# Redesigning a nanobody against an Aspergillus RNase III domain-containing protein

The surface this nanobody covers is part helix and part loop, with acidic side chains lying near several prolines. It belongs to the target, an RNase III domain-containing protein from Aspergillus. All structures and binding outcomes here are computed predictions, not laboratory measurements.

Target sequence, possibly one domain of the protein: MQSPRDFIEGAIAYNFKNKCIIDEAIQQTRNKRLAFLGDKVVALVIVDSWYRSKRSCGDGYKQLQNYASNRKLACQARGKHIDECIQPGPLNPLSSNPSIHSLATDVEAIVGAVWIDSGRNFGVVKGVMRRLELCPA

Starting nanobody: QVQLVESGGGLVQPRGSLRLSCAASGFTSSIIQMSWYRQAPGKEREMVSTIFIRFGSTNYSDSVKGRFTISRDNAKNTVYLHMNSLKPEDTAVYYCNASTRRSYPWGQGTQVTVSS

Structure prediction before any mutation:
Amino acid sequence: MQSPRDFIEGAIAYNFKNKCIIDEAIQQTRNKRLAFLGDKVVALVIVDSWYRSKRSCGDGYKQLQNYASNRKLACQARGKHIDECIQPGPLNPLSSNPSIHSLATDVEAIVGAVWIDSGRNFGVVKGVMRRLELCPA
Amino acid sequence: QVQLVESGGGLVQPRGSLRLSCAASGFTSSIIQMSWYRQAPGKEREMVSTIFIRFGSTNYSDSVKGRFTISRDNAKNTVYLHMNSLKPEDTAVYYCNASTRRSYPWGQGTQVTVSS
């Protein structure tokens, strides 16, 4: 029987050393701080690739819109079935409607968890983002 | 859309048993997980148990762990809550909830009363 955690580890090709942090990332009522961190990590990976390409800042903003928008994050959450792994809080039910913002938050939290658990390993996090189709190849 | 209907509530003596049912209808293939929540008078609604449809795994609140069992039949449209060793503290309205890709529908609730 596969757990939601085991499914996510397979989907992103990353096995968490500290299971507590991925458990935090997939619990909707507890994942906001990881998501805040993850939002910046996602942007960093995209902008790092852009900087090395020597393209204009305008192109950099386009890359961020193409790969890091809430709509893109939510699309990948659904396409990879990550939305099926998100847990409600033990004292509170899920919100009345799933939202693009809510799903984007969940993906960002998972990326933030990888950033911490990998010891801020840029290459590992970039690999996870490629599996999620959140950065250029 | 998904509709949920609970049944099986009633009055039971302490240490008794009861089985609640939650029948899902409509676009049931969209259901990701199903949960039981309860709300006692004057208290907030709290999670009792959850079953994850894709994974088959289950969760329980500490207050019911070892006494309650959530299960799903082979048709996968009905979820049960088997309640054993009932206590007066279990008295509440029990609600079925589902997580779908589009919404979090709730049932109307079924009253469980454990006499003191």

Numbering runs sequentially along each chain, without an antibody scheme. Every change is made to the nanobody, and each variant is compared with the reference, the best design so far.

## S99T

Problem: Ser99, in CDR3, has no steady contact with the target. What does threonine do here?

Solution: The change is predicted to be harmful, leaving no reliable binding pose. Contacts do not explain this, though the branched side chain may disturb the loop.

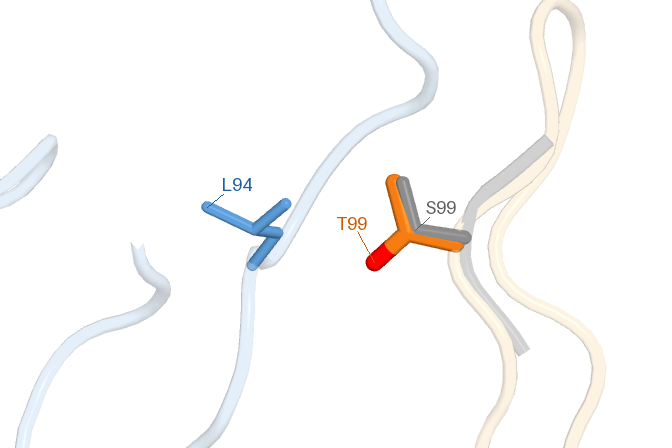
S99T near target Leu94, with the old side chain gray, the new one orange and target residues blue. In every panel, a dashed line is a polar contact in that particular model; a bond that most other predictions lack is treated as absent in the text.

## R54P/G56T/S103E/Y104R

Problem: In CDR2, Arg54 lies against target His81 and forms a salt bridge with target Glu84, while Gly56 grazes target Met1. In CDR3, Ser103 brushes the target's Ser96 to Pro98, and Tyr104 rests on target Ser96 and Pro98. What if all four change?

Solution: The set is predicted to be harmful, and the nanobody's placement becomes uncertain. Proline cannot keep the salt bridge and restricts the backbone, but any of the changes could be responsible.

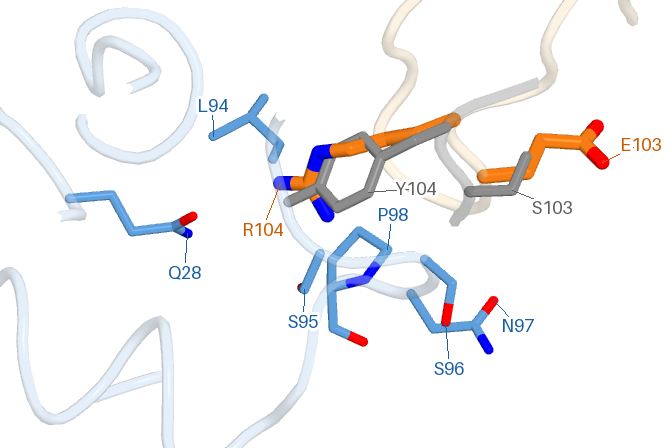
Y104R and S103E, laid onto the earlier pose, with target Gln28 and Leu94 to Pro98.

## F55Y/R101G

Problem: Phe55 in CDR2 sits against target Pro4, Phe7 and Cys85. Arg101 in CDR3 forms salt bridges with target Asp83 and Glu84. How do tyrosine and glycine compare?

Solution: Together they are predicted to be harmful, with no dependable pose. A hydroxyl may suit the nonpolar patch poorly, and glycine gives up the salt bridges. Their effects cannot be separated.

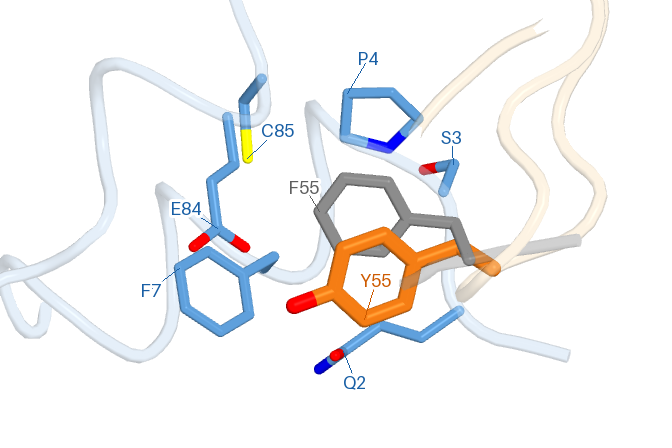
F55Y with target Pro4, Phe7, Glu84 and Cys85.

## Q33R/F52L/R102L/Y104Q

Problem: Gln33 in CDR1 hydrogen-bonds to the target's Ile86 backbone and touches its Pro88. Phe52 in CDR2 contacts target Pro4 and Gln87. Arg102 skims target Asn97 and Pro98, and Tyr104 rests on target Ser96 and Pro98. What follows from replacing them?

Solution: The combination is predicted to be very helpful and becomes the reference. Arg33 keeps the old contacts and adds a hydrogen bond to the target's Asp83 backbone. Leu52 fits against target Cys85 and Gln87, Leu102 only grazes target Asn97, and Gln104 makes a backbone-to-backbone hydrogen bond with target Ser96.

The nanobody's Ile32 and Thr50 also gain contact with target Asp83 and Pro88, respectively. The added backbone bonds may anchor the loops, although this variant cannot assign credit to one change.

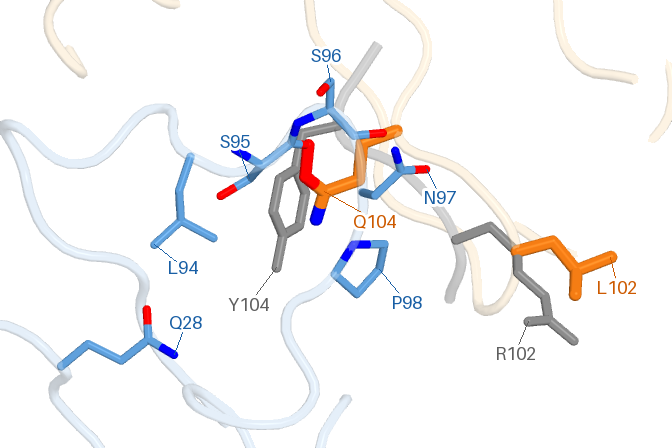
Y104Q and R102L with target Gln28 and Leu94 to Pro98.

## L52I/R101A

Problem: Leu52 contacts target Cys85 and Gln87. Besides its salt bridges, Arg101 now leans on target Arg78 and hydrogen-bonds to that residue's backbone. Can isoleucine and alanine stand in?

Solution: This pair is predicted to be very harmful, and no convincing pose emerges. Alanine loses the polar contacts, while isoleucine branches closer to the backbone than leucine. Either could matter.

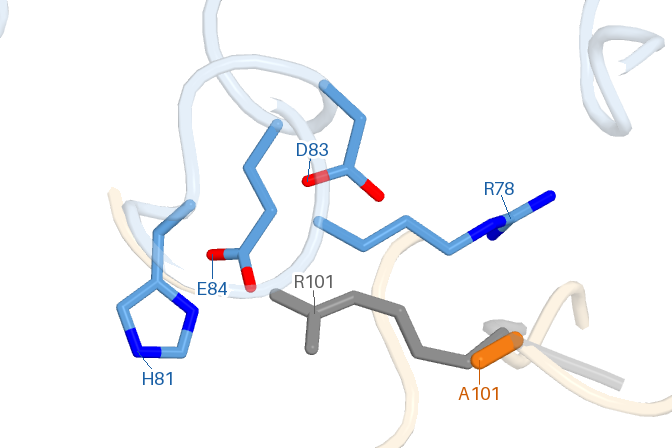
R101A with target Arg78, His81, Asp83 and Glu84.

## R101Q

Problem: Arg101 engages target Arg78, Asp83 and Glu84. What happens with neutral glutamine?

Solution: Glutamine is predicted to be helpful and is carried forward. It still lies against target Arg78 and hydrogen-bonds to target Asp83. Unlike glycine or alanine, it keeps reach and polarity, and it may benefit from having no positive charge beside target Arg78.

Framework contacts shift too. The nanobody's Tyr37 leaves target Pro93 and bonds to the target's Gly89 backbone, and both it and framework Trp106 meet target Leu91. Framework Met47 lets go of target Pro90.

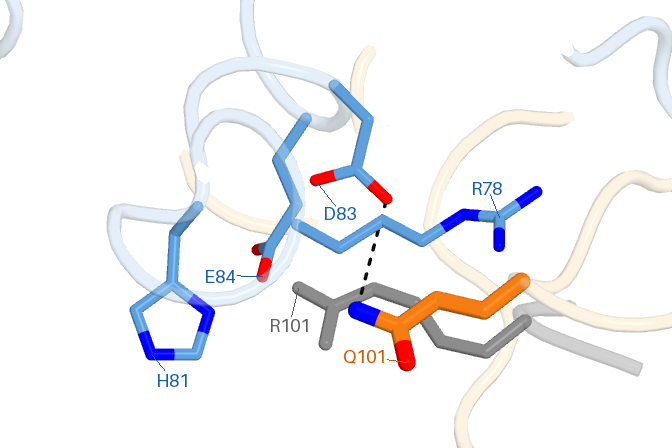
R101Q with target Arg78, His81, Asp83 and Glu84.

## S57F

Problem: Ser57 in CDR2 touches target Pro4. What does a large aromatic ring do here?

Solution: It is predicted to be harmless but no real gain, so the reference stays. Phe57 spreads across target Pro4 and Cys85 to Pro88, and the pose shifts. The nanobody's Arg33 trades its bonds to the target backbone for contact with target Ser96 and Pro98. Its Ile32 leaves target Asp83, and its Ser35 bonds to target Ser96. Gains and losses appear to cancel.

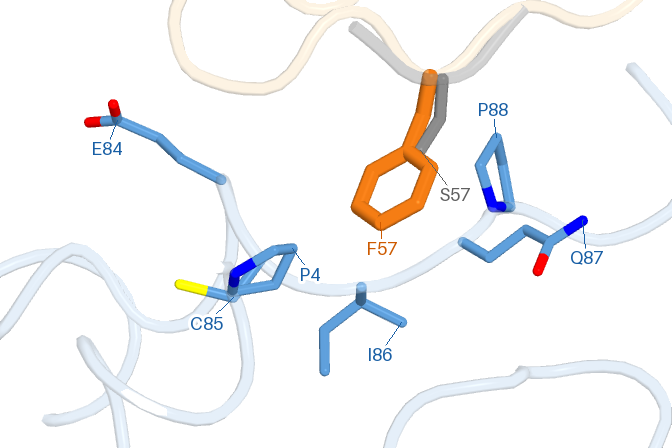
S57F with target Pro4 and Glu84 to Pro88, the old nanobody laid onto the new pose.

## S35A/S57G

Problem: Ser35 in CDR1 lightly touches target Pro88, and Ser57 contacts target Pro4. What if both lose their hydroxyls?

Solution: The prediction is that this is very harmful, with no settled pose. Such modest contacts hardly explain it. Glycine may loosen CDR2, or Ser35 may support the nanobody's own structure.

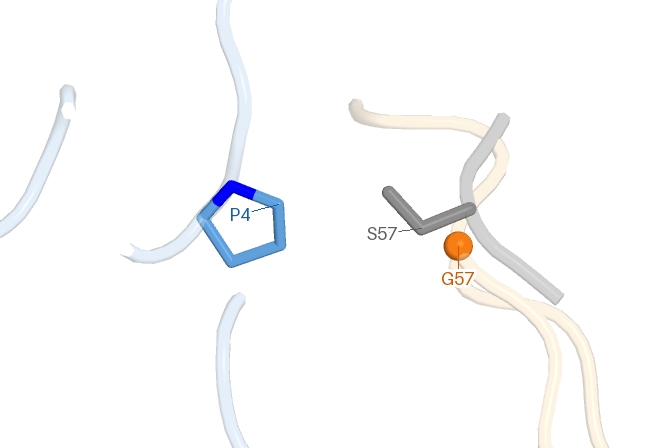
S57G with target Pro4.

## Q104Y

Problem: Gln104 shares a backbone hydrogen bond with target Ser96 and rests on target Pro98. How does the original tyrosine fare now?

Solution: Restoring it is predicted to be harmful. Tyr104 keeps the bond and covers target Ser96, Asn97 and Pro98, while the nanobody's Arg54 gains packing against target Glu84. The contacts do not account for the decline, and show that touching more need not help.

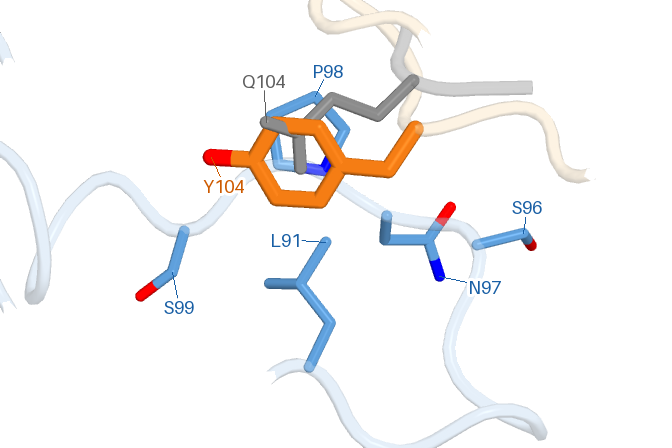
Q104Y with target Leu91 and Ser96 to Ser99.

## S103G

Problem: Ser103 only brushes target Ser96 and Pro98. Does its side chain matter?

Solution: Removing it is predicted to be harmful. Gly103 makes similarly faint contacts, but the nanobody's Gln101 loses its hydrogen bond to target Asp83. A more flexible CDR3 may hold that glutamine less well.

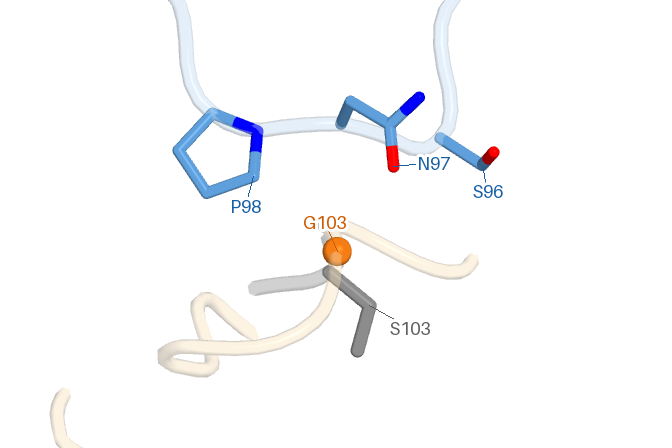
S103G with target Ser96, Asn97 and Pro98.

## R54L/F55I

Problem: Arg54 contacts target Phe7 and pairs with target Glu84. Phe55 sits against target Ser3, Pro4, Phe7 and Cys85. Will aliphatic side chains serve?

Solution: They are predicted to be very harmful, and the docking becomes unreliable. The salt bridge and the aromatic ring go together, so either loss may be the cause.

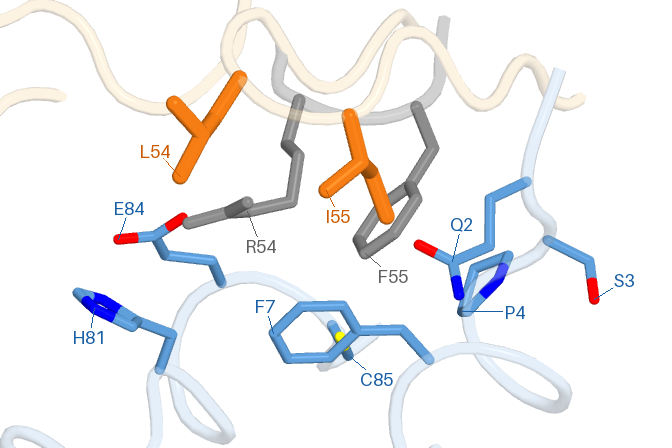
F55I and R54L with target Pro4, Phe7, His81, Glu84 and Cys85.

## F55I/N59G

Problem: Phe55 covers the patch around target Phe7, and Asn59 in CDR2 leans on target Gln87. What do these replacements do with Arg54 retained?

Solution: This variant is also predicted to be very harmful, with no trustworthy pose. Suspicion falls on the shared F55I change, but the glycine could contribute.

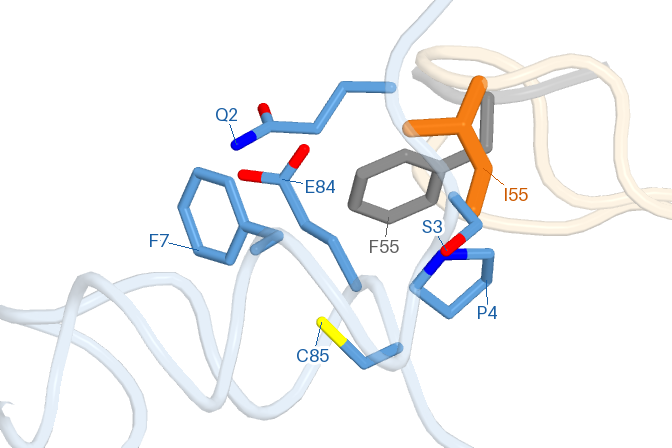
F55I, laid onto the earlier pose, with target Pro4, Phe7, Glu84 and Cys85.

## F55H

Problem: Phe55 contacts target Ser3, Pro4, Phe7 and Cys85. Can histidine's ring take its place?

Solution: Histidine alone is predicted to be very harmful, leaving the complex poorly defined. Its ring is smaller and more polar. Together with the tyrosine and isoleucine variants, this suggests that the patch prefers a flat, fully nonpolar side chain.

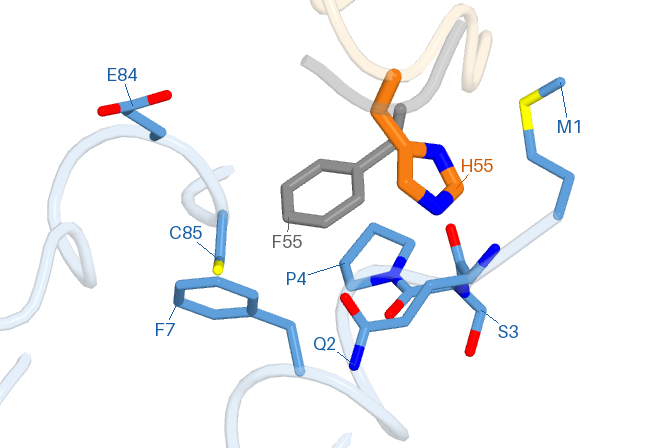
F55H, laid onto the earlier pose, with target Met1 to Pro4, Phe7, Glu84 and Cys85.

## R33Q

Problem: Arg33 hydrogen-bonds to the target backbone at Asp83 and Ile86 and touches target Pro88. What does returning to glutamine do?

Solution: The reversal is predicted to be very harmful, and no clear pose remains. In the starting design, glutamine bonded to target Ile86 but not Asp83. Arginine's longer reach and extra hydrogen-bond donors probably let it span both.

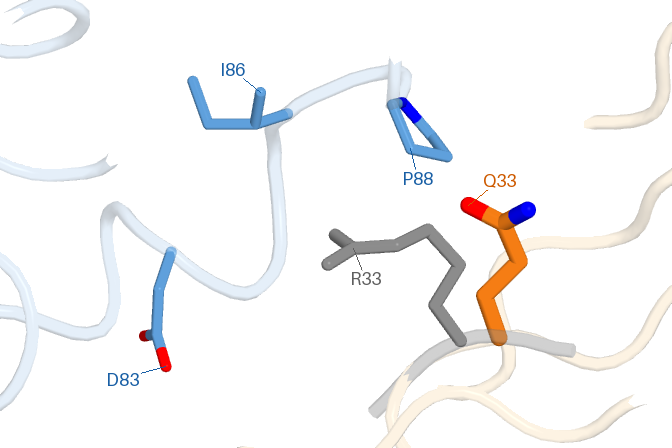
R33Q with target Asp83, Ile86 and Pro88.

## S103L

Problem: Ser103 makes only glancing contact with target Ser96 and Pro98. What about a bulkier, nonpolar residue?

Solution: Leucine is predicted to be helpful, giving a new reference. It scarcely touches the target itself, but its neighbors gain. The backbone of the nanobody's Gln101 bonds to target Arg78, its Gln104 meets target Leu91, and its Trp106 bonds to the target's Asn92 backbone. Leucine may steady CDR3 where glycine loosened it.

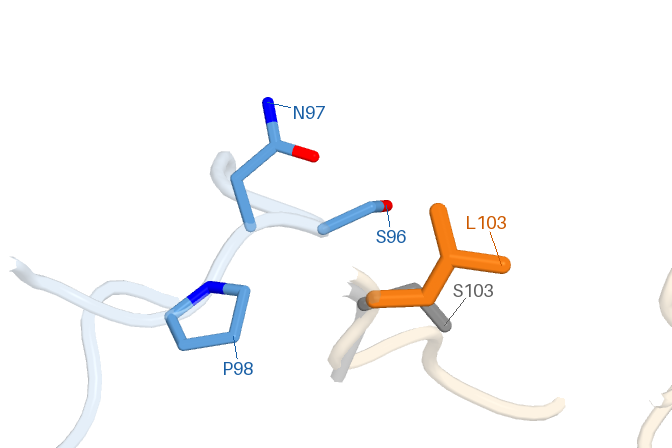
S103L with target Ser96, Asn97 and Pro98.

## T50I/F55V

Problem: Thr50 in CDR2 rests on target Pro88, and Phe55 contacts target Ser3, Pro4, Phe7, Glu84 and Cys85. How do isoleucine and valine fit?

Solution: They are predicted to be very harmful and yield no credible pose. Valine is probably too small for the patch Phe55 covers, though Ile50 might also crowd target Pro88.

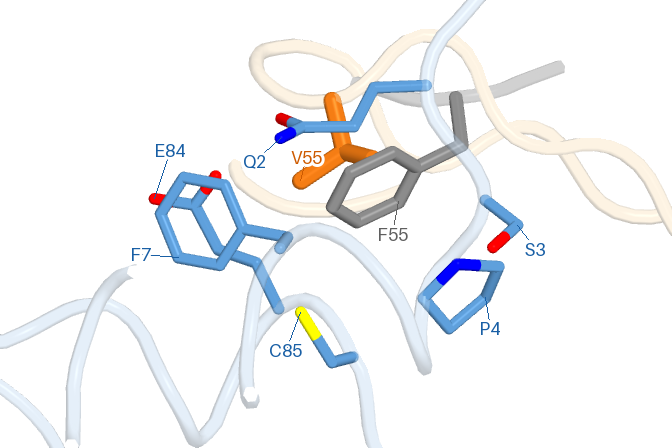
F55V with target Pro4, Phe7, Glu84 and Cys85.

## S57T/L102E

Problem: Ser57 now just grazes target Pro4, and Leu102 skims target Asn97 and Pro98. What comes of changing these peripheral residues?

Solution: The pair is predicted to be helpful, and both changes are kept. Thr57 brushes target Pro4 and Gln87, while Glu102 makes the same faint contacts as leucine. These contacts do not explain the gain, although glutamate may suit an exposed position better.

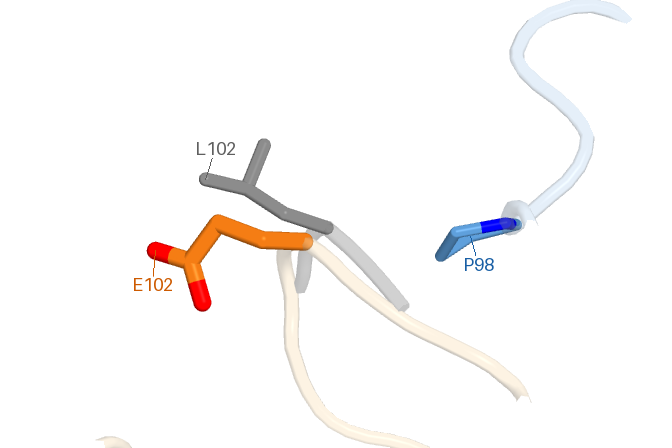
L102E with target Pro98.

## P105Y

Problem: Pro105 in CDR3 lightly touches target Ser96. What does tyrosine do in its place?

Solution: The change is predicted to be harmful. Tyr105 finds no lasting contact. The nanobody's Glu102 gains a salt bridge with target Arg78, but its Gln104 leaves target Asn97 and its Trp106 loses a bond to the target's Ser95 backbone. Proline's rigidity probably helps position these neighbors.

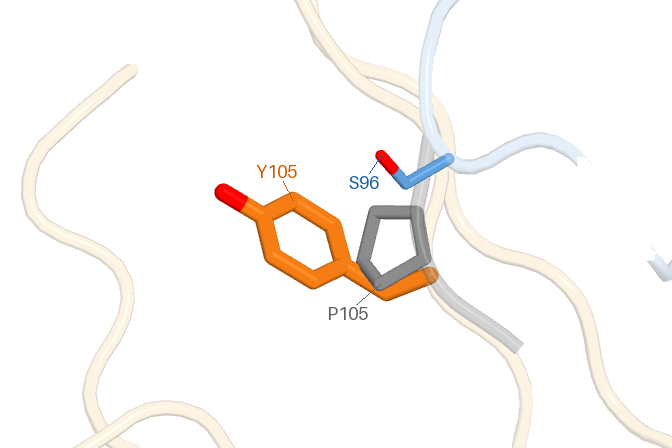
P105Y with target Ser96.

## What this target wants from a binder

The best design carries Q33R/F52L/S57T/R101Q/R102E/S103L/Y104Q. It is predicted to bind far better than the starting nanobody, with a confidently modelled interface.

Final nanobody: QVQLVESGGGLVQPRGSLRLSCAASGFTSSIIRMSWYRQAPGKEREMVSTILIRFGTTNYSDSVKGRFTISRDNAKNTVYLHMNSLKPEDTAVYYCNASTQELQPWGQGTQVTVSS

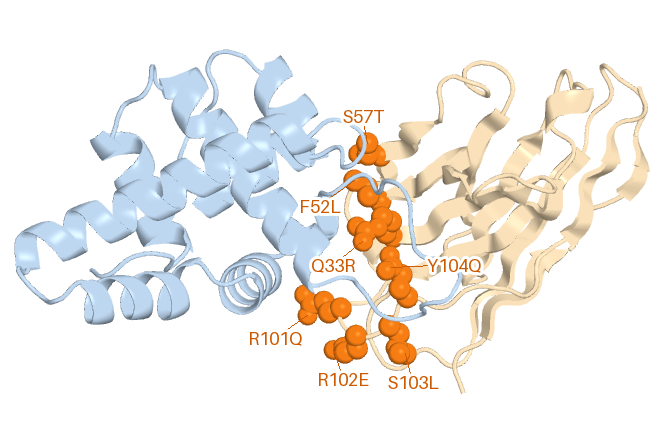
The whole final complex, with the side chains that differ from the start shown as spheres.

The predictions favor arginine at nanobody position 33 to span the target backbone at Asp83 and Ile86, and phenylalanine at 55 to cover target Pro4, Phe7 and Cys85. At 101 they favor neutral, polar glutamine between target Arg78 and Asp83. Along the target's Leu91 to Pro98 loop, they prefer glutamine to tyrosine at 104, flanked by leucine at 103 and proline at 105, which probably shape CDR3.

The nanobody's Arg54 supplies a salt bridge to target Glu84, and its Leu52 fits against target Cys85 and Gln87, though neither position was changed alone. Framework Tyr37 and Trp106 add aromatic packing on target Leu91 and hydrogen bonds to the nearby backbone.

The predictions argue against replacing the nanobody's Arg33 or Phe55, against threonine at 99 and glycine at 103, and, less certainly, against very short side chains at 101. They give no reason to add aromatic bulk at 57, 104 or 105 simply to touch more of the target.